Student: The target is an SsgA family sporulation/cell division regulator from Amycolatopsis.

Target sequence: MTTIEFTVHVLVETGQAAVNGRYDAAEPYAISFGFPGADWAISRDMLAEALRDGQAGIGDVRVTARGDLITVGLSSPDGCGWVVFRRDDLAELVSRTFDTVRPGTEGDALDWSAAAEVFPGVSFR

Starting minibinder: MKKLKKGISLFRLEQILIEGMKRIKDKKQRELFLKQAEEILREDGIDPEDFYEEVKKRYGDFLN

Here is the predicted structure of the unmutated complex.
């Protein structure tokens, strides 16, 4: 079991912030961020798409790249917010997660024992 | 991301669904899996069809 713990520096509405986060290989599609006010799990593939194509996201999370800045818009029933990453910082983080669980191998990394507890009688082979 | 009454996050349910449908080949097992996923979603007031459409936008048609 492999967990990456990291700190990234971001810009939020109230100024600069250091954000702690985690990537757990047993939850290979998500990167967890401890943003001010709330923890968020954001799709690794969504962040990669935004870095590649300039924008990504639907629903709660929208990601837009402009120059050296990546803006992540976050929506919830309690309100909206945004977090701005430096492109290089986010790209490095995403690259580290792909080095930890390579694309196409996510199914091998998932904790299927835990999944089986949620789905009684289902066999995940 | 919202934590469901079953004790699993919606995003984690999404991950299990996507990869589970790739792993399960038996028709009865796939039906049981999807039935249970829908029960989990409905227990928290989430329309399974709305959820599936959002997941399909991100990962493609995973129900097949």
């Amino acid at each position: 079991m492999t967990t990456i713990e990291f700190t990234v520096h971001v810009l939020v509405e109230t100024g600069q912030a250091a954000v702690n986060g985690r990537y757990d290989a047993a939850e290979p599609y998500a990167i967890s961020f401890g943003f001010p006010g709330a923890d968020w799990a954001i799709s690794r593939d969504m962040l990669a798409e935004a870095l590649r194509d300039g924008q990504a996201g639907i629903g709660d999370v929208r990601v837009t790249a402009r120059g050296d800045l990546i803006t992540v818009g976050l929506s919830s029933p309690d309100g909206c917010g945004w977090v701005v990453f430096r492109r290089d910082d986010l790209a490095e983080l995403v690259s580290r997660t792909f080095d930890t669980v390579r694309p196409g191998t996510e199914g091998d990394a998932l904790d299927w024992s835990a999944a089986a507890e949620v789905f009684p009688g289902v066999s995940f082979r | 991301m919202k934590k469901l009454k079953k004790g699993i996050s919606l995003f984690r349910l999404e991950q299990i669904l996507i990869e589970g449908m790739k792993r399960i080949k038996d028709k009865k097992q796939r039906e049981l899996f999807l039935k249970q996923a829908e029960e989990i979603l409905r227990e928290d007031g989430i329309d399974p069809e709305d959820f599936y459409e959002e997941v399909k936008k991100r990962y493609g048609d995973f129900l097949n």

Tutor: The structures and binding outcomes here are all predictions, with no measured affinities behind them.

Student: What does L13R do to the binder?

Tutor: Predicted affinity falls sharply. Leu13, in the binder's first helix, rests against target Phe119, and with arginine there the complex cannot be modelled reliably. A charged group is probably a poor replacement for hydrocarbon beside that ring. The starting sequence remains the working design.

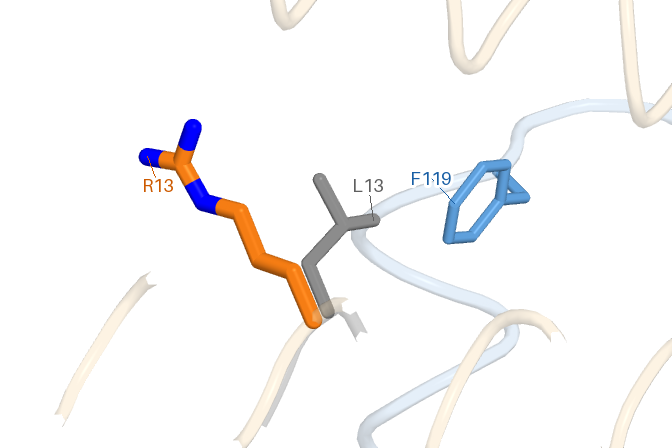
L13R beside target Phe119, with the old side chain gray, the new one orange and the target blue. In every panel, a dashed line is a polar contact in that particular model; the text goes by what most predictions agree on, which may be fewer bonds.

Student: What about E19D, in the same helix?

Tutor: It is predicted to impair binding. Binder Glu19 hydrogen-bonds to target Tyr29 and touches Gly107, Leu110 and Trp112, although it lies near the target's negatively charged Glu106. The variant has no dependable placement. Aspartate keeps the charge with less hydrocarbon, which may suit these largely nonpolar neighbours poorly.

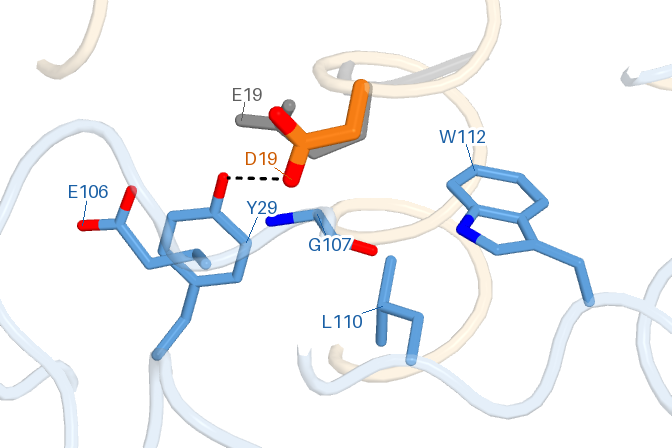
E19D with target Tyr29, Glu106, Gly107, Leu110 and Trp112.

Student: And Q15I/L32Q together?

Tutor: Predicted affinity is about unchanged, so neither is kept. Binder Ile15 retains the glutamine's contact with target Tyr29 and adds Leu110. In the binder's second helix, Leu32 touches target Gly121 and Val122, whereas glutamine reaches only Val122. Binder Arg58 also meets target Met46. Gains and losses may cancel, or both mutations may matter little.

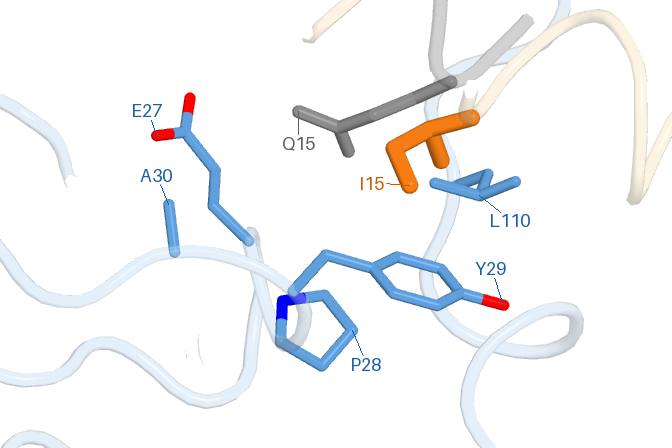
Q15I with target Glu27, Pro28, Tyr29, Ala30 and Leu110.

Student: How does F33K/Q36G fare?

Tutor: The modelled interaction gets much weaker. Binder Phe33 sits among target Phe119, Val122 and Phe124, while binder Gln36 leans on Phe119 and hydrogen-bonds to the backbone of target Pro120. The variant's binding mode is uncertain. Lysine brings charge to a hydrophobic patch, and glycine removes a side chain and can loosen a helix, so either could be responsible.

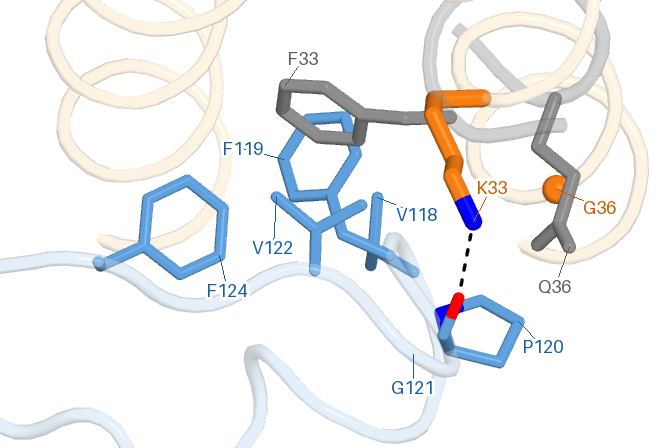
F33K/Q36G with target Val118 through Val122 and Phe124.

Student: What happens with F33E alone?

Tutor: The calculation strongly disfavors it and yields no trustworthy arrangement of the chains. This step isolates binder position 33. Since variants with either charge there fare badly, the likely requirement is a nonpolar side chain to cover target Phe119, Val122 and Phe124.

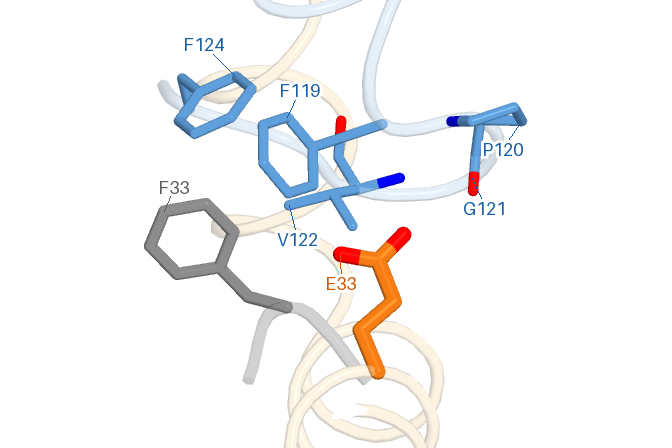
F33E with target Phe119 through Val122 and Phe124.

Student: What does I16L do, back in the first helix?

Tutor: It leaves predicted binding much the same, and the working design keeps isoleucine. Binder Ile16 touches target Ala115, Phe119 and Phe124; leucine keeps Ala115 and exchanges the phenylalanines for Trp112. Meanwhile binder Arg23 settles against target Phe124. One set of hydrophobic contacts seems to stand in for another.

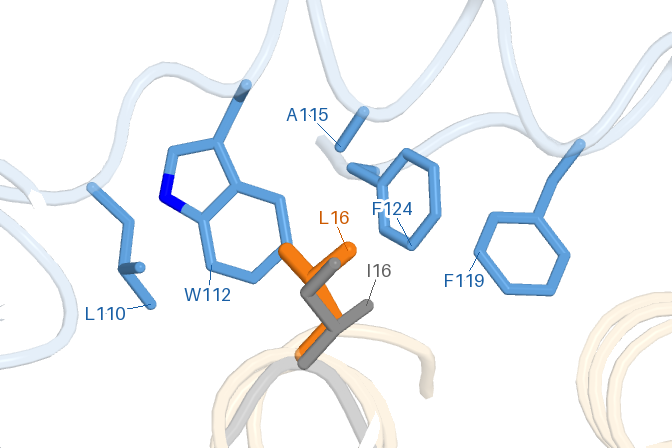
I16L with target Leu110, Trp112, Ala115, Phe119 and Phe124.

Student: How about R12Q/K22E?

Tutor: Predicted affinity falls. Binder Arg12 forms a salt bridge with target Glu27, which neutral glutamine cannot do, and binder Lys22 has no consistent partner on the target. Both mutations make the binder more negative, perhaps unhelpfully near acidic target residues. However, the variant cannot be placed with confidence, and neither mutation can be singled out.

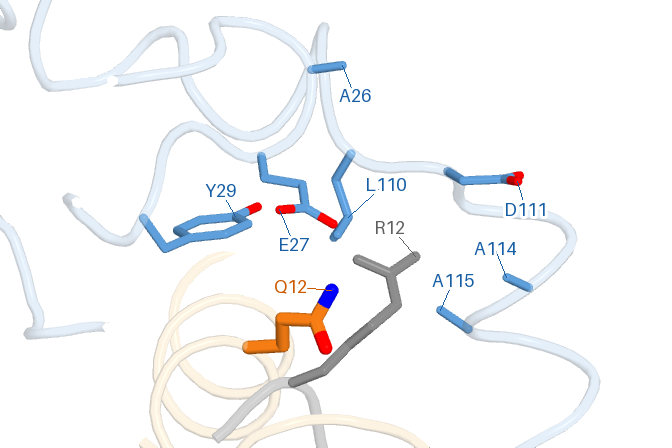
R12Q with nearby target residues, including Glu27, Tyr29, Asp111 and Ala115.

Student: And F11L/R12W?

Tutor: This pair is predicted to improve binding, and it becomes the working design. Binder Phe11 touches target Tyr29, Ala30, Ala41 and Ser43, of which the smaller leucine retains Ala30. Binder Trp12 gives up the salt bridge and lies against target Ala115 and Val118. Binder Ile16 also shifts from target Phe119 and Phe124 to Leu110 and Trp112.

The salt bridge is therefore dispensable in this setting. A broad indole ring covering nonpolar surface could more than repay its loss, but the credit belongs to the pair.

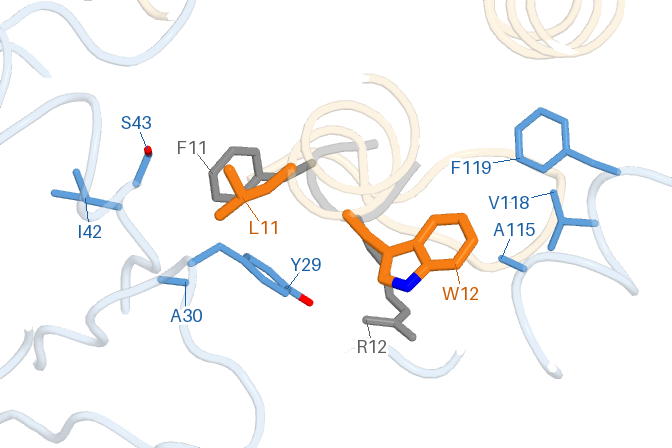
F11L/R12W with target residues including Tyr29, Ala30, Ser43, Ala115 and Val118.

Student: What comes of A37L on that background?

Tutor: Predicted affinity rises, and the mutation is carried forward. Binder Ala37, in the second helix, already touches target Phe119, and leucine probably fills the space beside the ring more fully.

The first helix adjusts too. Binder Trp12 adds contacts with target Glu27 and Ala114, binder Gln15 gains a hydrogen bond to the backbone of target Tyr29, and binder Glu19 is no longer close to target Glu106. Some of the benefit may thus be indirect.

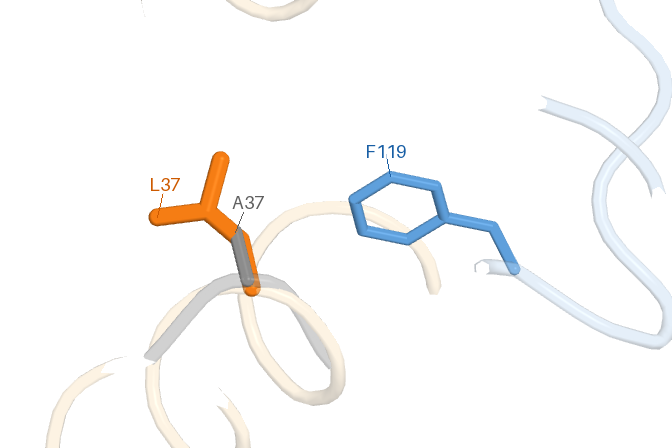
A37L beside target Phe119.

Student: What is the result of M1I/L32M?

Tutor: The calculation disfavors it. Binder Met1 only grazes target Arg22 and Ser32, and isoleucine there finds no lasting contact. Binder Met32 touches target Gly121 and Val122 just as leucine does. These contacts do not explain the decline.

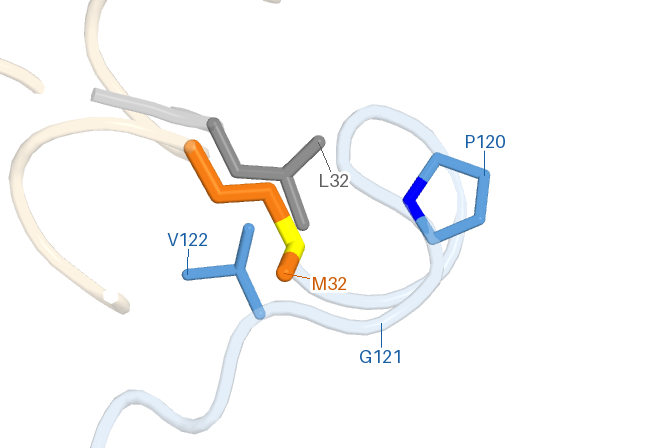
L32M, from the paired mutation, with target Pro120, Gly121 and Val122.

Student: And L32M by itself?

Tutor: Predicted affinity drops steeply, so Leu32 stays. The local partners are again the same, but binder Ser9, Leu11 and Trp12 all lose contact with target Glu27, and binder Glu19 is back near target Glu106. Flexible methionine may seat the binder differently from branched leucine. Why the loss is milder alongside M1I is unclear.

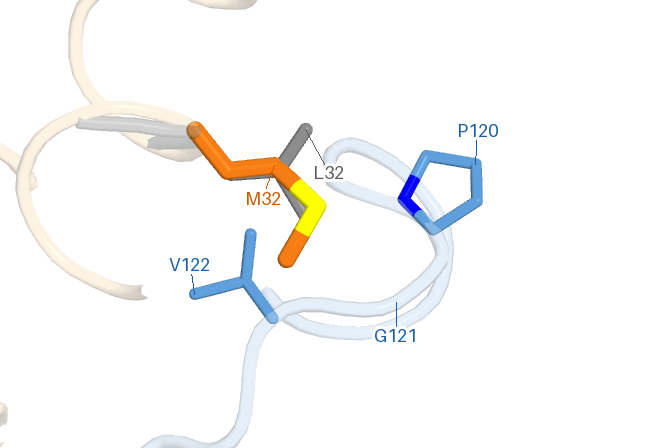
L32M alone with target Pro120, Gly121 and Val122.

Student: What does Q15M do?

Tutor: The modelled interaction gets weaker. Binder Gln15 now lies against target Glu27 and Tyr29 and hydrogen-bonds to the Tyr29 backbone. Methionine additionally reaches target Pro28 and Leu110, but that bond disappears, as does the one from binder Ser9 to target Glu27. Extra nonpolar contact apparently fails to compensate.

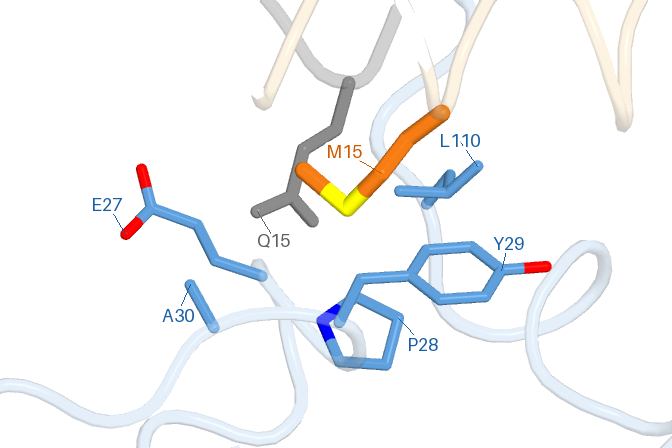
Q15M with target Glu27 through Ala30 and Leu110.

Student: What about Q15R?

Tutor: It is predicted to impair binding severely. Binder Arg15 touches only target Tyr29, without the backbone hydrogen bond. Among other shifts, binder Trp12 loses target Ala114 and binder Ile16 loses target Ala115. Arginine can donate hydrogen bonds, but its length and shape seem unsuited to this one.

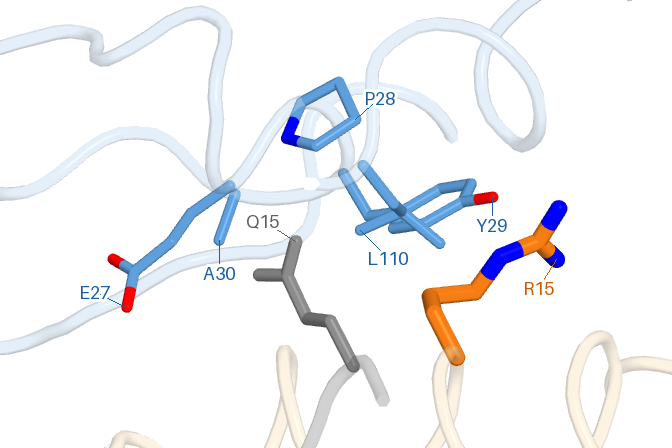
Q15R with target Glu27 through Ala30 and Leu110.

Student: And Q15F?

Tutor: Predicted affinity falls, and the working design keeps Gln15. The ring contacts target Glu27, Tyr29, Ala30 and Leu110, but the hydrogen bond is missing, and binder Tyr59 parts from target Tyr29. All three replacements on this background lose that bond, suggesting that the amide matters. The earlier, neutral step containing Q15I fits, since that design had no such bond to lose.

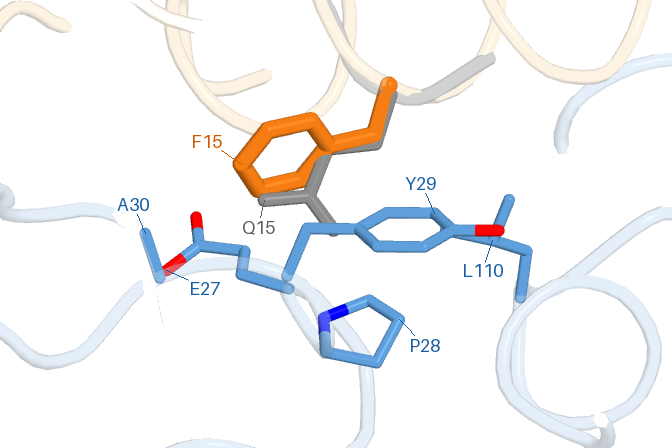
Q15F with target Glu27 through Ala30 and Leu110.

Student: How does E19A fare?

Tutor: The modelled interaction gets stronger, and the mutation joins the working design. Binder Ala19 still touches target Tyr29 and Trp112, despite giving up glutamate's hydrogen bond and its reach to Gly107 and Leu110. Binder Ile18 now meets target Tyr29, and in the third helix binder Lys57 and Arg58 gain contacts with target Ile58 and Ser43, respectively. Binder Leu11 and Trp12 shed some contacts.

Aspartate also shortens this side chain, yet is disfavored. That suggests the benefit comes from removing a carboxylate from largely nonpolar surroundings, perhaps helped by alanine's preference for helices.

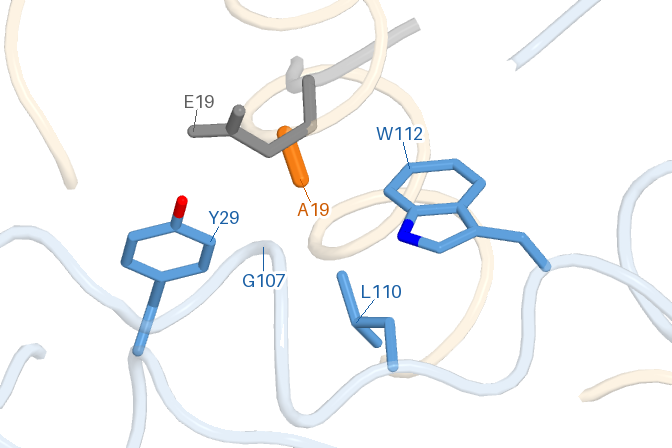
E19A with target Tyr29, Gly107, Leu110 and Trp112.

Student: What happens with S9D?

Tutor: Predicted affinity holds about level, and the mutation is not adopted. Binder Ser9, in the loop before the first helix, now only brushes target Glu27. Aspartate puts a like charge near it, and binder Ile8 loses target Val118. The loop may be flexible enough to absorb these changes.

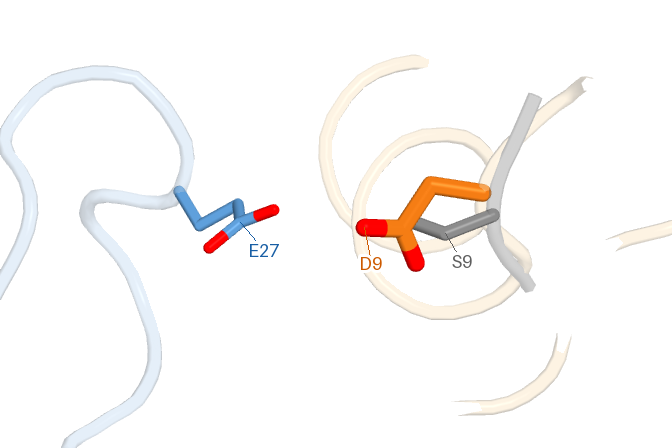
S9D beside target Glu27.

Student: What about F33I/K57L?

Tutor: The pair is disfavored by the calculation. Binder Ile33 keeps target Phe119 and Val122 but misses Phe124, against which binder Arg23 also stops packing. Binder Leu57 touches target Ile58 and Gly59, as lysine does. The shorter reach at position 33 is a plausible cause, though this step does not isolate it.

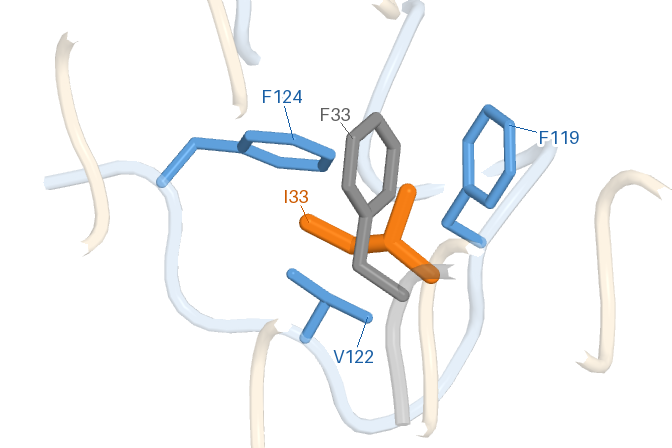
F33I with target Phe119, Val122 and Phe124.

Student: And I40V/Y59F?

Tutor: Together they are predicted to impair binding. Binder Ile40 rests on target Phe119, whereas the shorter valine merely skims Val118. Binder Phe59 keeps the tyrosine's contacts with target Tyr29, Ala30 and Ser43, but neighbouring binder Arg58 loses its backbone hydrogen bond to Ser43. Either thinner cover over Phe119 or a shifted third helix could account for the result.

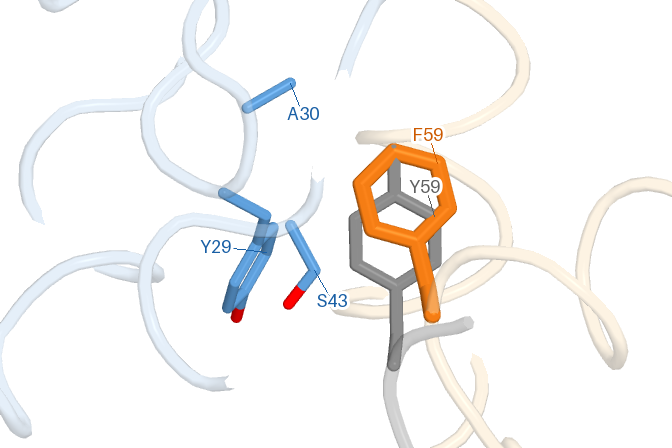
Y59F with target Tyr29, Ala30 and Ser43.

Student: What does R58Q do?

Tutor: The modelled interaction is about as strong as before, so arginine stays. Binder Arg58 forms a salt bridge with target Asp60. Glutamine loses it, but keeps the backbone hydrogen bond to target Ser43, adds a bond to that residue's backbone, and nestles against target Ile42, Ser43 and Met46. It looks like an even exchange.

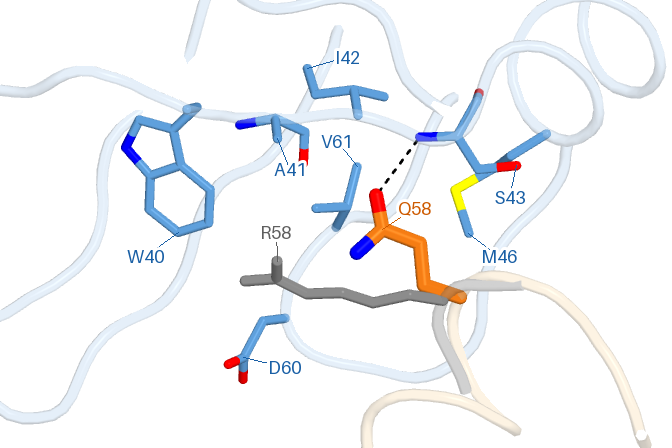
R58Q with target residues including Ile42, Ser43, Met46 and Asp60.

Student: Which design comes out best overall?

Tutor: The one carrying F11L/R12W/E19A/A37L. Its predicted binding is far better than that of the starting design, and its interface is modelled with confidence.

Final sequence: MKKLKKGISLLWLEQILIAGMKRIKDKKQRELFLKQLEEILREDGIDPEDFYEEVKKRYGDFLN

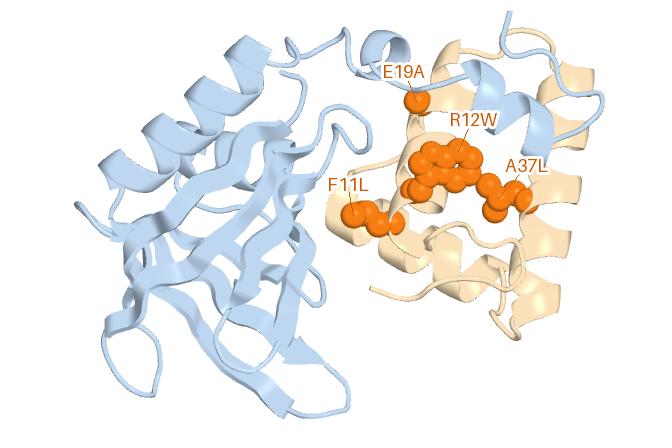
The whole final complex, with the target pale blue, the binder pale orange and the side chains that differ from the start as orange spheres.

Student: So what does this target want from a binder?

Tutor: The predictions favor hydrophobic cover over target Phe119, Val122 and Phe124. Binder Leu13, Phe33, Leu37 and Ile40 surround Phe119, with the ring of Phe33 also reaching the other two, and leucine is preferred to methionine at binder position 32. Along the first helix, they favor Leu11 paired with Trp12, whose ring lies on target Ala115 and Val118, and a small, uncharged Ala19 against target Tyr29 and Trp112.

The binder's polar contacts go largely to the target's backbone: Gln15 bonds to Tyr29, Gln36 to Pro120, and Gln29 to Gly121 and Ser123. Of those, only Gln15 is tested alone. Binder positions 9, 16 and 58 tolerate the alternatives tried.

The calculations argue against charge at binder positions 13 and 33, an acidic side chain at 19, and trading the hydrogen bond at 15 for bulk. Less certainly, since the evidence comes from paired mutations, they also disfavor smaller hydrophobic side chains at 33 and 40.